User: What kind of surface does the binder cover on this target, a PaaI family thioesterase from Alkalicoccobacillus? Here are the two starting sequences.
Target: MEDTKKQTVEAQINTYVQSASKADLEILSHIVENLQQKKDSKESYLSALVNMKQTMRSGNELEMTIPIHPIIHNSLNMVHGGITATLADSAMGSLVHQLLPDGQTAVTTNLSVQYIRPGIGESLTCIASVTHQGKQLCVTEARVYNHVNKLIATAHATFAVILKK
Starting binder: SAELERLKAELLAAWNKVKNSPSVSKELKDQIVEAWDDAFDAIQAARSGSGGGSEEGSEANQALIARIHRILQEVEAQ

Expert: It covers a patch made mostly of loops, with mixed chemistry. Met78, Pro118, Ile120 and Val148 offer nonpolar surface, Arg117 and Lys150 carry positive charge, Glu122 carries negative charge, and Asn146 and His147 are polar. Two binder helices lie on it, and helix 2 makes most of the contacts. Everything here, structures and outcomes alike, is a structure prediction model's output, and no experiment has tested it.

User: The first design is Asp37Gly, in helix 2. Asp37 packs against the target's Arg117 and Lys150, forms a salt bridge with Arg117 and hydrogen-bonds to Asn146. In terms of predicted binding, is this an improvement or a regression over the starting design?

Expert: A predicted improvement, so Gly37 is carried forward. Gly37 keeps only a faint contact with Lys150. The contacts don't explain the gain, since a salt bridge and a hydrogen bond are both gone.

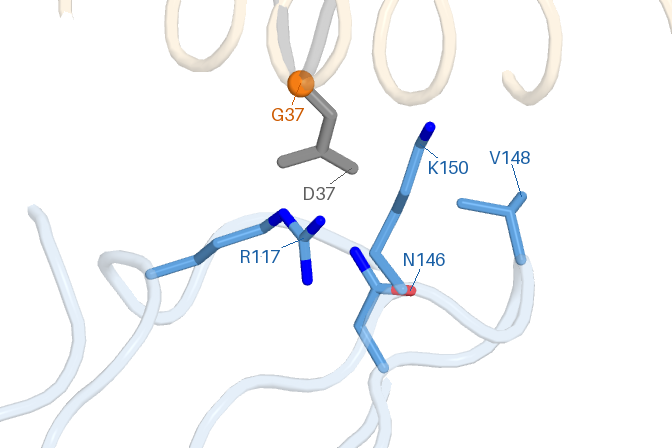
Asp37Gly in close-up, with the old side chain in gray, the new one in orange and the target's Arg117, Asn146, Val148 and Lys150 in blue. In every panel, a dashed line is a polar contact in that particular model; the description keeps to bonds found in a majority of the models.

User: Next is Trp15Gln + Asp30Val + Asp41Trp. Trp15, in helix 1, packs on the target's Gly121 and Glu122. In helix 2, Asp30 hydrogen-bonds to His147 and packs on Val148, though it sits near the like-charged Glu122, and Asp41 forms a salt bridge with Arg117. Any predicted binding benefit?

Expert: None. It's a large predicted liability, and the running best stays. The model can't place this variant reliably, so there are no new contacts to read. The design gives up an aromatic ring and two acidic groups at once, and the loss can't be pinned on any one of them.

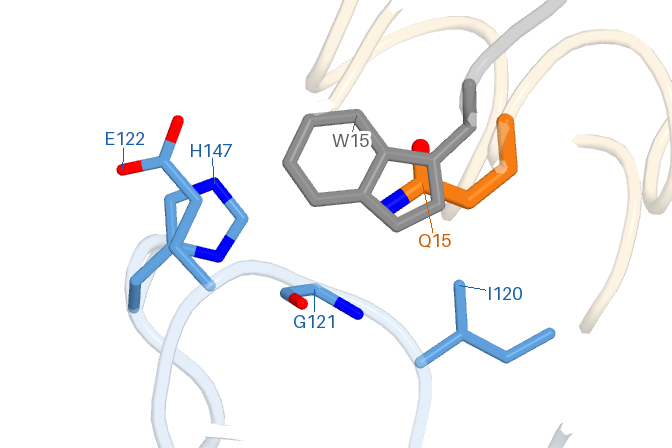
Trp15Gln in close-up, with the target's Ile120, Gly121, Glu122 and His147.

User: What about Lys29Arg + Asp30Glu + Phe40His, all in helix 2? Lys29 only grazes Glu122, Asp30 has the contacts just described, and Phe40 packs on the target's Arg117 and Pro118. Does the trio weaken or strengthen predicted binding?

Expert: It weakens it, by a wide margin in the predictions, and is not kept. Again the binder has no dependable placement. Lys29Arg preserves charge, so the other two look like likelier culprits, but this design can't separate them.

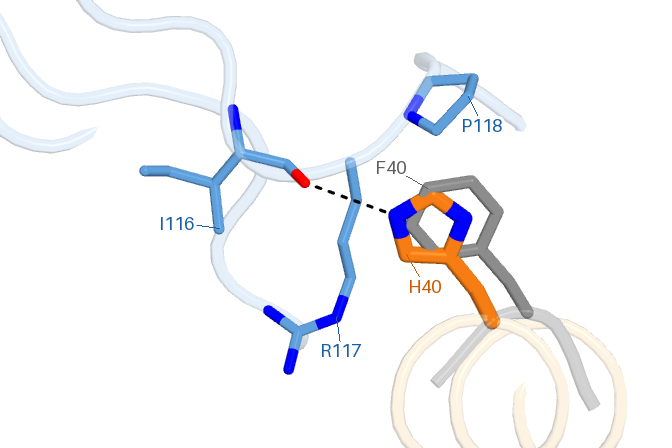
Phe40His in close-up, with the target's Ile116, Arg117 and Pro118.

User: Now Leu12Phe, in helix 1. Leu12 lightly touches the target's Leu76, Met78 and Ile120. Is it predicted to be an improvement or a regression over the running best?

Expert: A predicted improvement, and Phe12 joins the running best. Phe12 packs firmly on Asn77, Met78 and Ile120. The larger aromatic side chain probably covers more of this nonpolar surface.

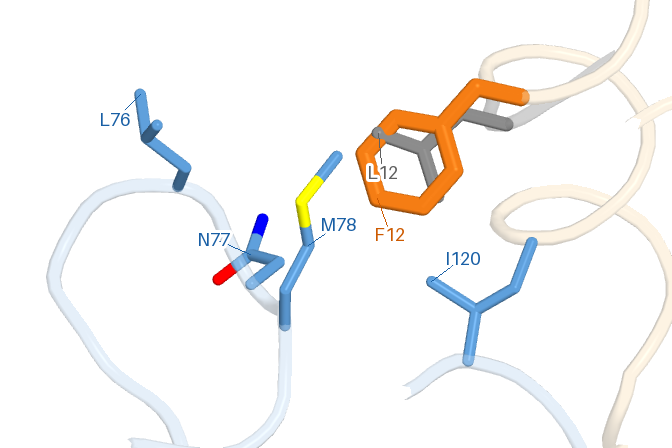
Leu12Phe in close-up, with the target's Leu76, Asn77, Met78 and Ile120.

User: Asp30Glu comes back, this time alone. Asp30 still bonds to His147, packs on Val148 and sits near Glu122. Any predicted benefit?

Expert: None. It's a predicted liability, and Asp30 stays. Glu30 packs on Val148 but loses the hydrogen bond to His147, and the salt bridge between the binder's Lys26 and the target's Glu122 disappears too. The charge is unchanged, so the extra length is the likely problem.

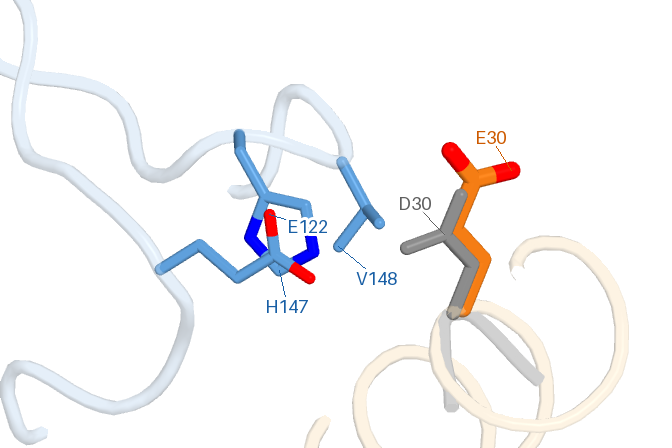
Asp30Glu in close-up, with the target's Glu122, His147 and Val148.

User: Gln44Glu, further along helix 2, changes a residue with no steady target contact. Does it weaken or strengthen predicted binding?

Expert: Neither; the prediction holds about steady, and the running best is unchanged. Glu44 has no steady target contact either, which probably explains the small effect.

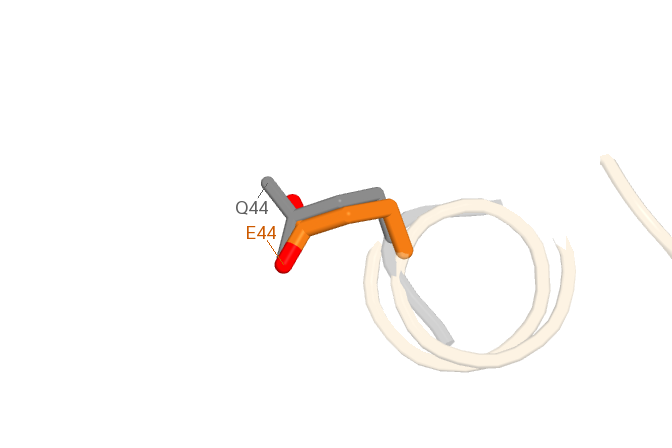
Gln44Glu in close-up, with no target residue near enough to be drawn.

User: Lys26Trp, in helix 2, replaces the lysine that forms a salt bridge with the target's Glu122. Predicted improvement or regression?

Expert: A predicted regression, so Lys26 stays. Trp26 does pack on Glu122, but it has no positive charge to pair with the acid, and that is the likely cost.

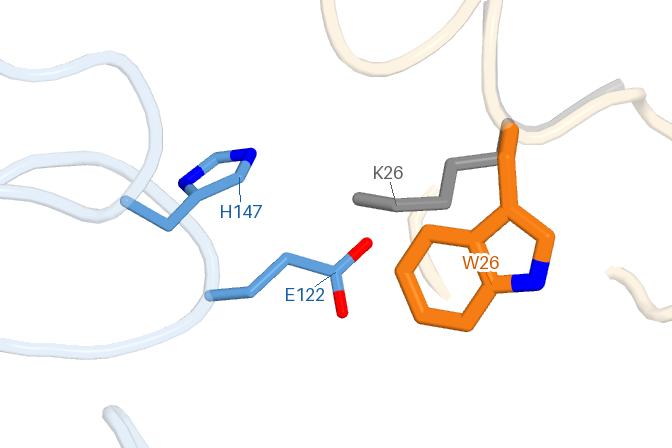
Lys26Trp in close-up, with the target's Glu122 and His147.

User: Then Phe12His + Asp30Leu + Glu34Ser. Phe12 packs on Asn77, Met78 and Ile120, Asp30 bonds to His147, and Glu34, in helix 2, has slight contact with Val148 and Lys150. Any predicted binding benefit?

Expert: None; the predicted loss is large, and the design is dropped. The model finds no trustworthy placement. A smaller, more polar ring at 12 and a lost charge at 30 may both hurt, but the three mutations can't be told apart here.

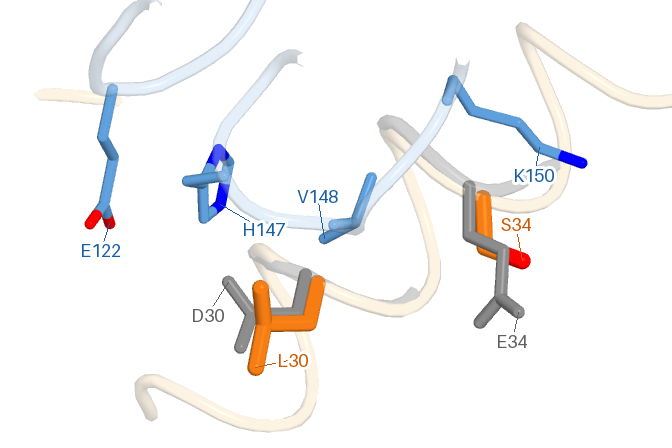
Asp30Leu and Glu34Ser, with the variant laid onto the earlier design's pose and the target's Glu122, His147, Val148 and Lys150 drawn.

User: Trp15Phe + Trp36Tyr + Glu56Ser is next. Trp15 now packs on Gly121 alone, Trp36, in helix 2, packs on Met78, Pro118 and Ile120, and Glu56, in a loop, has no steady target contact. Does this weaken or strengthen predicted binding?

Expert: Neither; it is predicted to perform about on par, and the running best carries on unchanged. Phe15 still packs on Gly121, while Tyr36 keeps Pro118 and Ile120 but loses Met78. Both positions stay aromatic, which may be why the trio holds up.

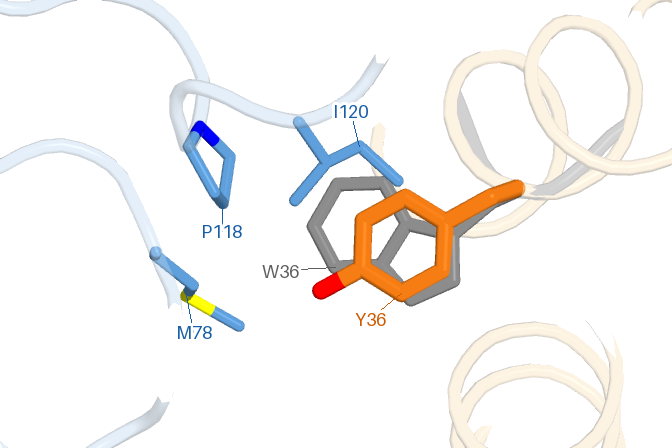
Trp36Tyr in close-up, with the target's Met78, Pro118 and Ile120.

User: Val33Ser, in helix 2, is a single mutation. Val33 packs on the target's Ile120, Gly121, His147 and Val148. Predicted improvement or regression?

Expert: A large predicted regression, and Val33 remains. The predicted placement falls apart. Serine is smaller and polar, so it probably can't fill a spot that lies against Ile120 and Val148.

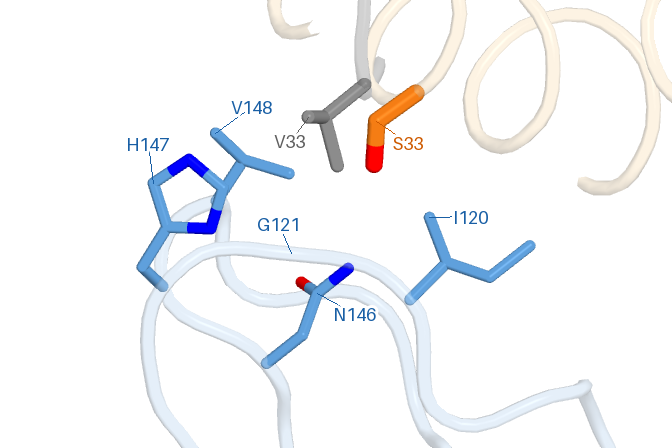
Val33Ser in close-up, with the target's Ile120, Gly121, Asn146, His147 and Val148.

User: Phe12Ile tests another nonpolar residue where Phe12 packs on Asn77, Met78 and Ile120. Any predicted benefit?

Expert: None. It's a predicted liability, and Phe12 stays. Ile12 packs only on Ile120. It is nonpolar but smaller and has no ring, so it likely covers too little.

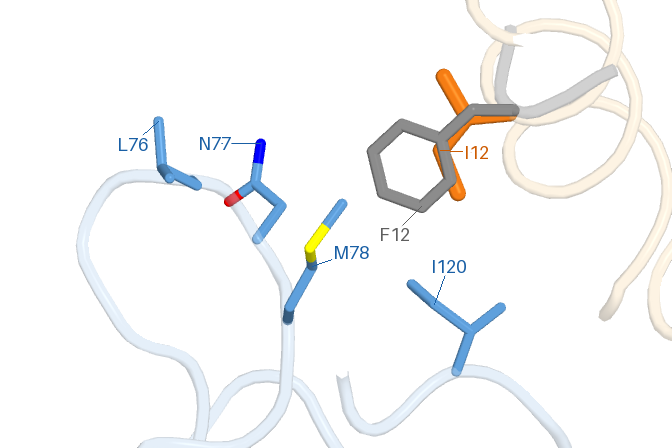
Phe12Ile in close-up, with the target's Leu76, Asn77, Met78 and Ile120.

User: How about Asn16Tyr + Lys26Phe + Phe40Met? Asn16, in helix 1, brushes Asn77, Lys26 pairs with Glu122, and Phe40 packs on Arg117 and Pro118. Does it weaken or strengthen predicted binding?

Expert: It weakens it greatly in the predictions, so none of the three is kept. No reliable placement emerges. Losing the charge at 26 is a plausible part of the cause, but the shares remain unknown.

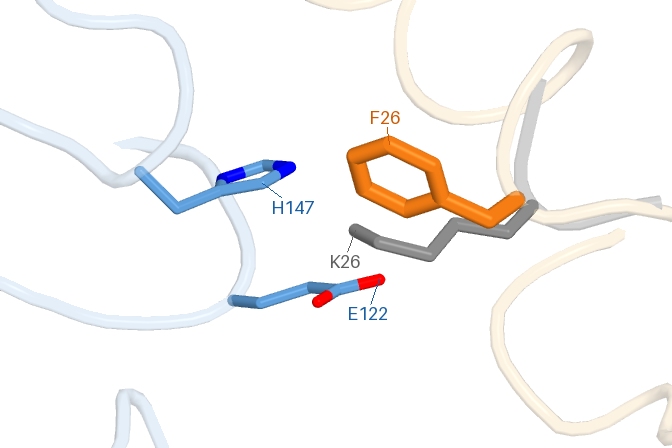
Lys26Phe, with the variant laid onto the earlier design's pose and the target's Glu122 and His147 drawn.

User: Phe40Lys now changes position 40 alone, taking away the ring that packs on Arg117 and Pro118. Predicted improvement or regression?

Expert: A large predicted regression, and Phe40 stays. The model loses its grip on where the binder sits. Lysine brings a positive charge close to Arg117 and gives up the aromatic ring, and either could be to blame.

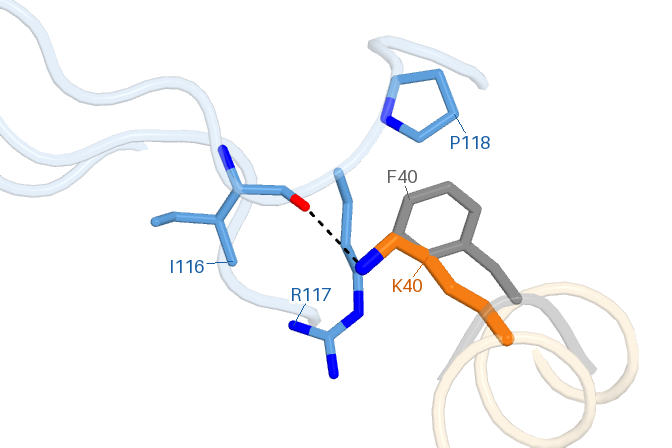
Phe40Lys in close-up, with the target's Ile116, Arg117 and Pro118.

User: Phe40Glu puts the opposite charge in the same place. Any predicted benefit from that?

Expert: None; it too is a large predicted liability, and the running best stands. Glu40 makes only slight contact with Arg117 and none with Pro118. Since both charges fail, the missing nonpolar ring is the likelier common cause.

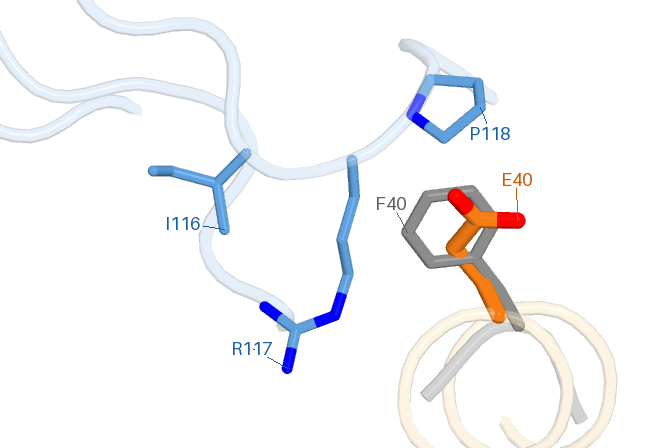
Phe40Glu in close-up, with the target's Ile116, Arg117 and Pro118.

User: Next, Phe12Leu + Trp15Phe + Asn20Lys. Phe12 packs on Asn77, Met78 and Ile120, Trp15 packs on Gly121, and Asn20, in a loop, has no steady target contact. Does the trio weaken or strengthen predicted binding?

Expert: It weakens it by a large predicted margin and is set aside. Lys20 gains a salt bridge with the target's Glu26, and the binder's Lys19 gains a hydrogen bond to the backbone of the target's Ile68. Phe15 still packs on Gly121, but Leu12 keeps only Ile120, and the Lys26 salt bridge with Glu122 is lost. The new polar contacts evidently don't make up for the losses, though no single mutation can be blamed.

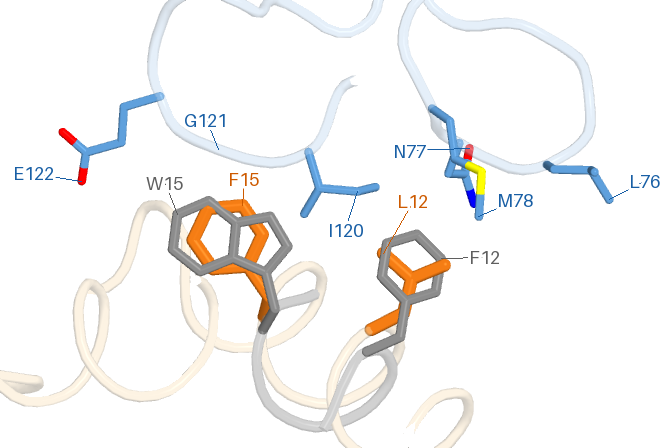
Phe12Leu and Trp15Phe in close-up, with the target's Leu76, Asn77, Met78, Ile120, Gly121 and Glu122.

User: Phe12Ala cuts the side chain on Asn77, Met78 and Ile120 down to almost nothing. Predicted improvement or regression?

Expert: A large predicted regression, so Phe12 is retained. Ala12 has no steady target contact, and the Lys26 salt bridge with Glu122 goes as well. Alanine is probably just too small to reach this surface.

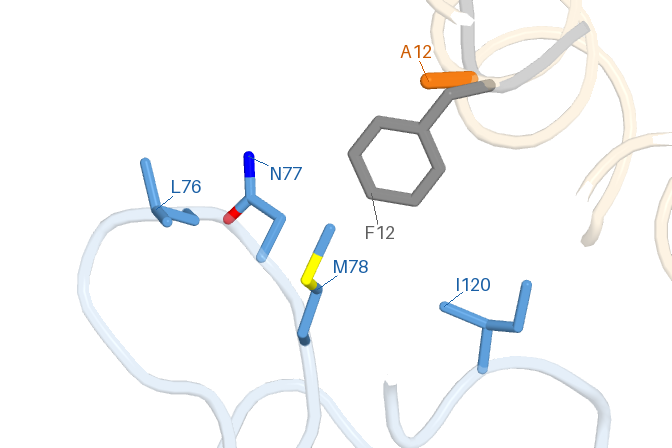
Phe12Ala in close-up, with the target's Leu76, Asn77, Met78 and Ile120.

User: Last, Trp36Phe + Gly37Ile + Gln44Glu. Trp36 packs on Met78, Pro118 and Ile120, Gly37 just grazes Lys150, and Gln44 touches nothing steadily. Any predicted binding benefit?

Expert: Yes, a predicted benefit, and all three enter the running best. Phe36 keeps all of Trp36's contacts, Ile37 packs on Arg117, Ile120 and Lys150, and Glu44 still has no steady contact. Trp15 also gains Ile120, and Glu34 now packs on Val148. Added nonpolar bulk at 37 is a likely contributor, but the three were never tried apart in this background.

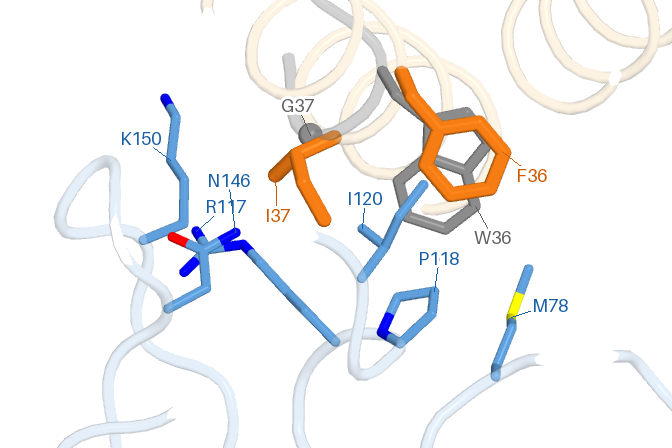
Trp36Phe and Gly37Ile in close-up, with the target's Met78, Arg117, Pro118, Ile120, Asn146 and Lys150.

User: So which design is best overall?

Expert: That last one. It is predicted to be far better than the start, with a confidently modelled interface, and it differs by Leu12Phe, Trp36Phe, Asp37Ile and Gln44Glu.
Final binder: SAELERLKAELFAAWNKVKNSPSVSKELKDQIVEAFIDAFDAIEAARSGSGGGSEEGSEANQALIARIHRILQEVEAQ

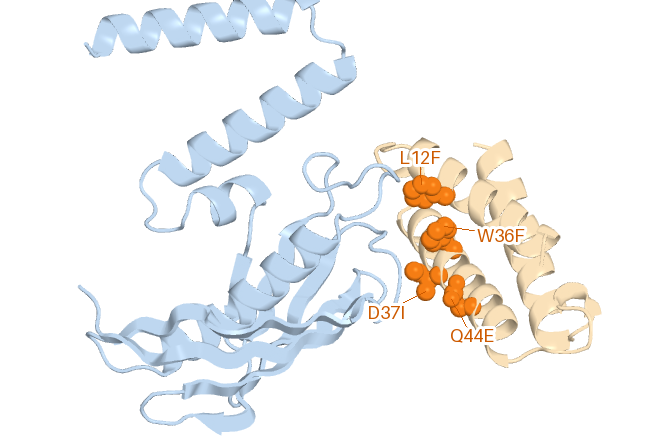
The whole final complex, with the target in pale blue, the binder in pale orange and the side chains that differ from the start as orange spheres.

User: What does this target want from a binder?

Expert: The predictions favor a nonpolar core flanked by well-placed charges. Position 12 wants phenylalanine against Asn77, Met78 and Ile120: isoleucine does worse there, and alanine much worse. Position 33 wants a nonpolar side chain such as valine, not serine. Position 40 wants phenylalanine over Arg117 and Pro118, and a charge of either sign is costly. Position 36 seems to accept different aromatic residues, and 15 may too, though those swaps were only tried in company.

Around that core, the predictions favor lysine at 26 to pair with Glu122, and aspartate rather than the longer glutamate at 30, near His147. Asp38 and Asp41 form salt bridges with Lys150 and Arg117 in the final model; 38 was never varied, and 41 only within a failed trio. At 37, losing a salt bridge did no predicted harm, and isoleucine arrived with a further gain, though not alone. Position 44 matters little by itself. Above all, avoid shrinking or charging the side chains that cover the nonpolar patch, and don't count on new polar contacts elsewhere to pay for losing them.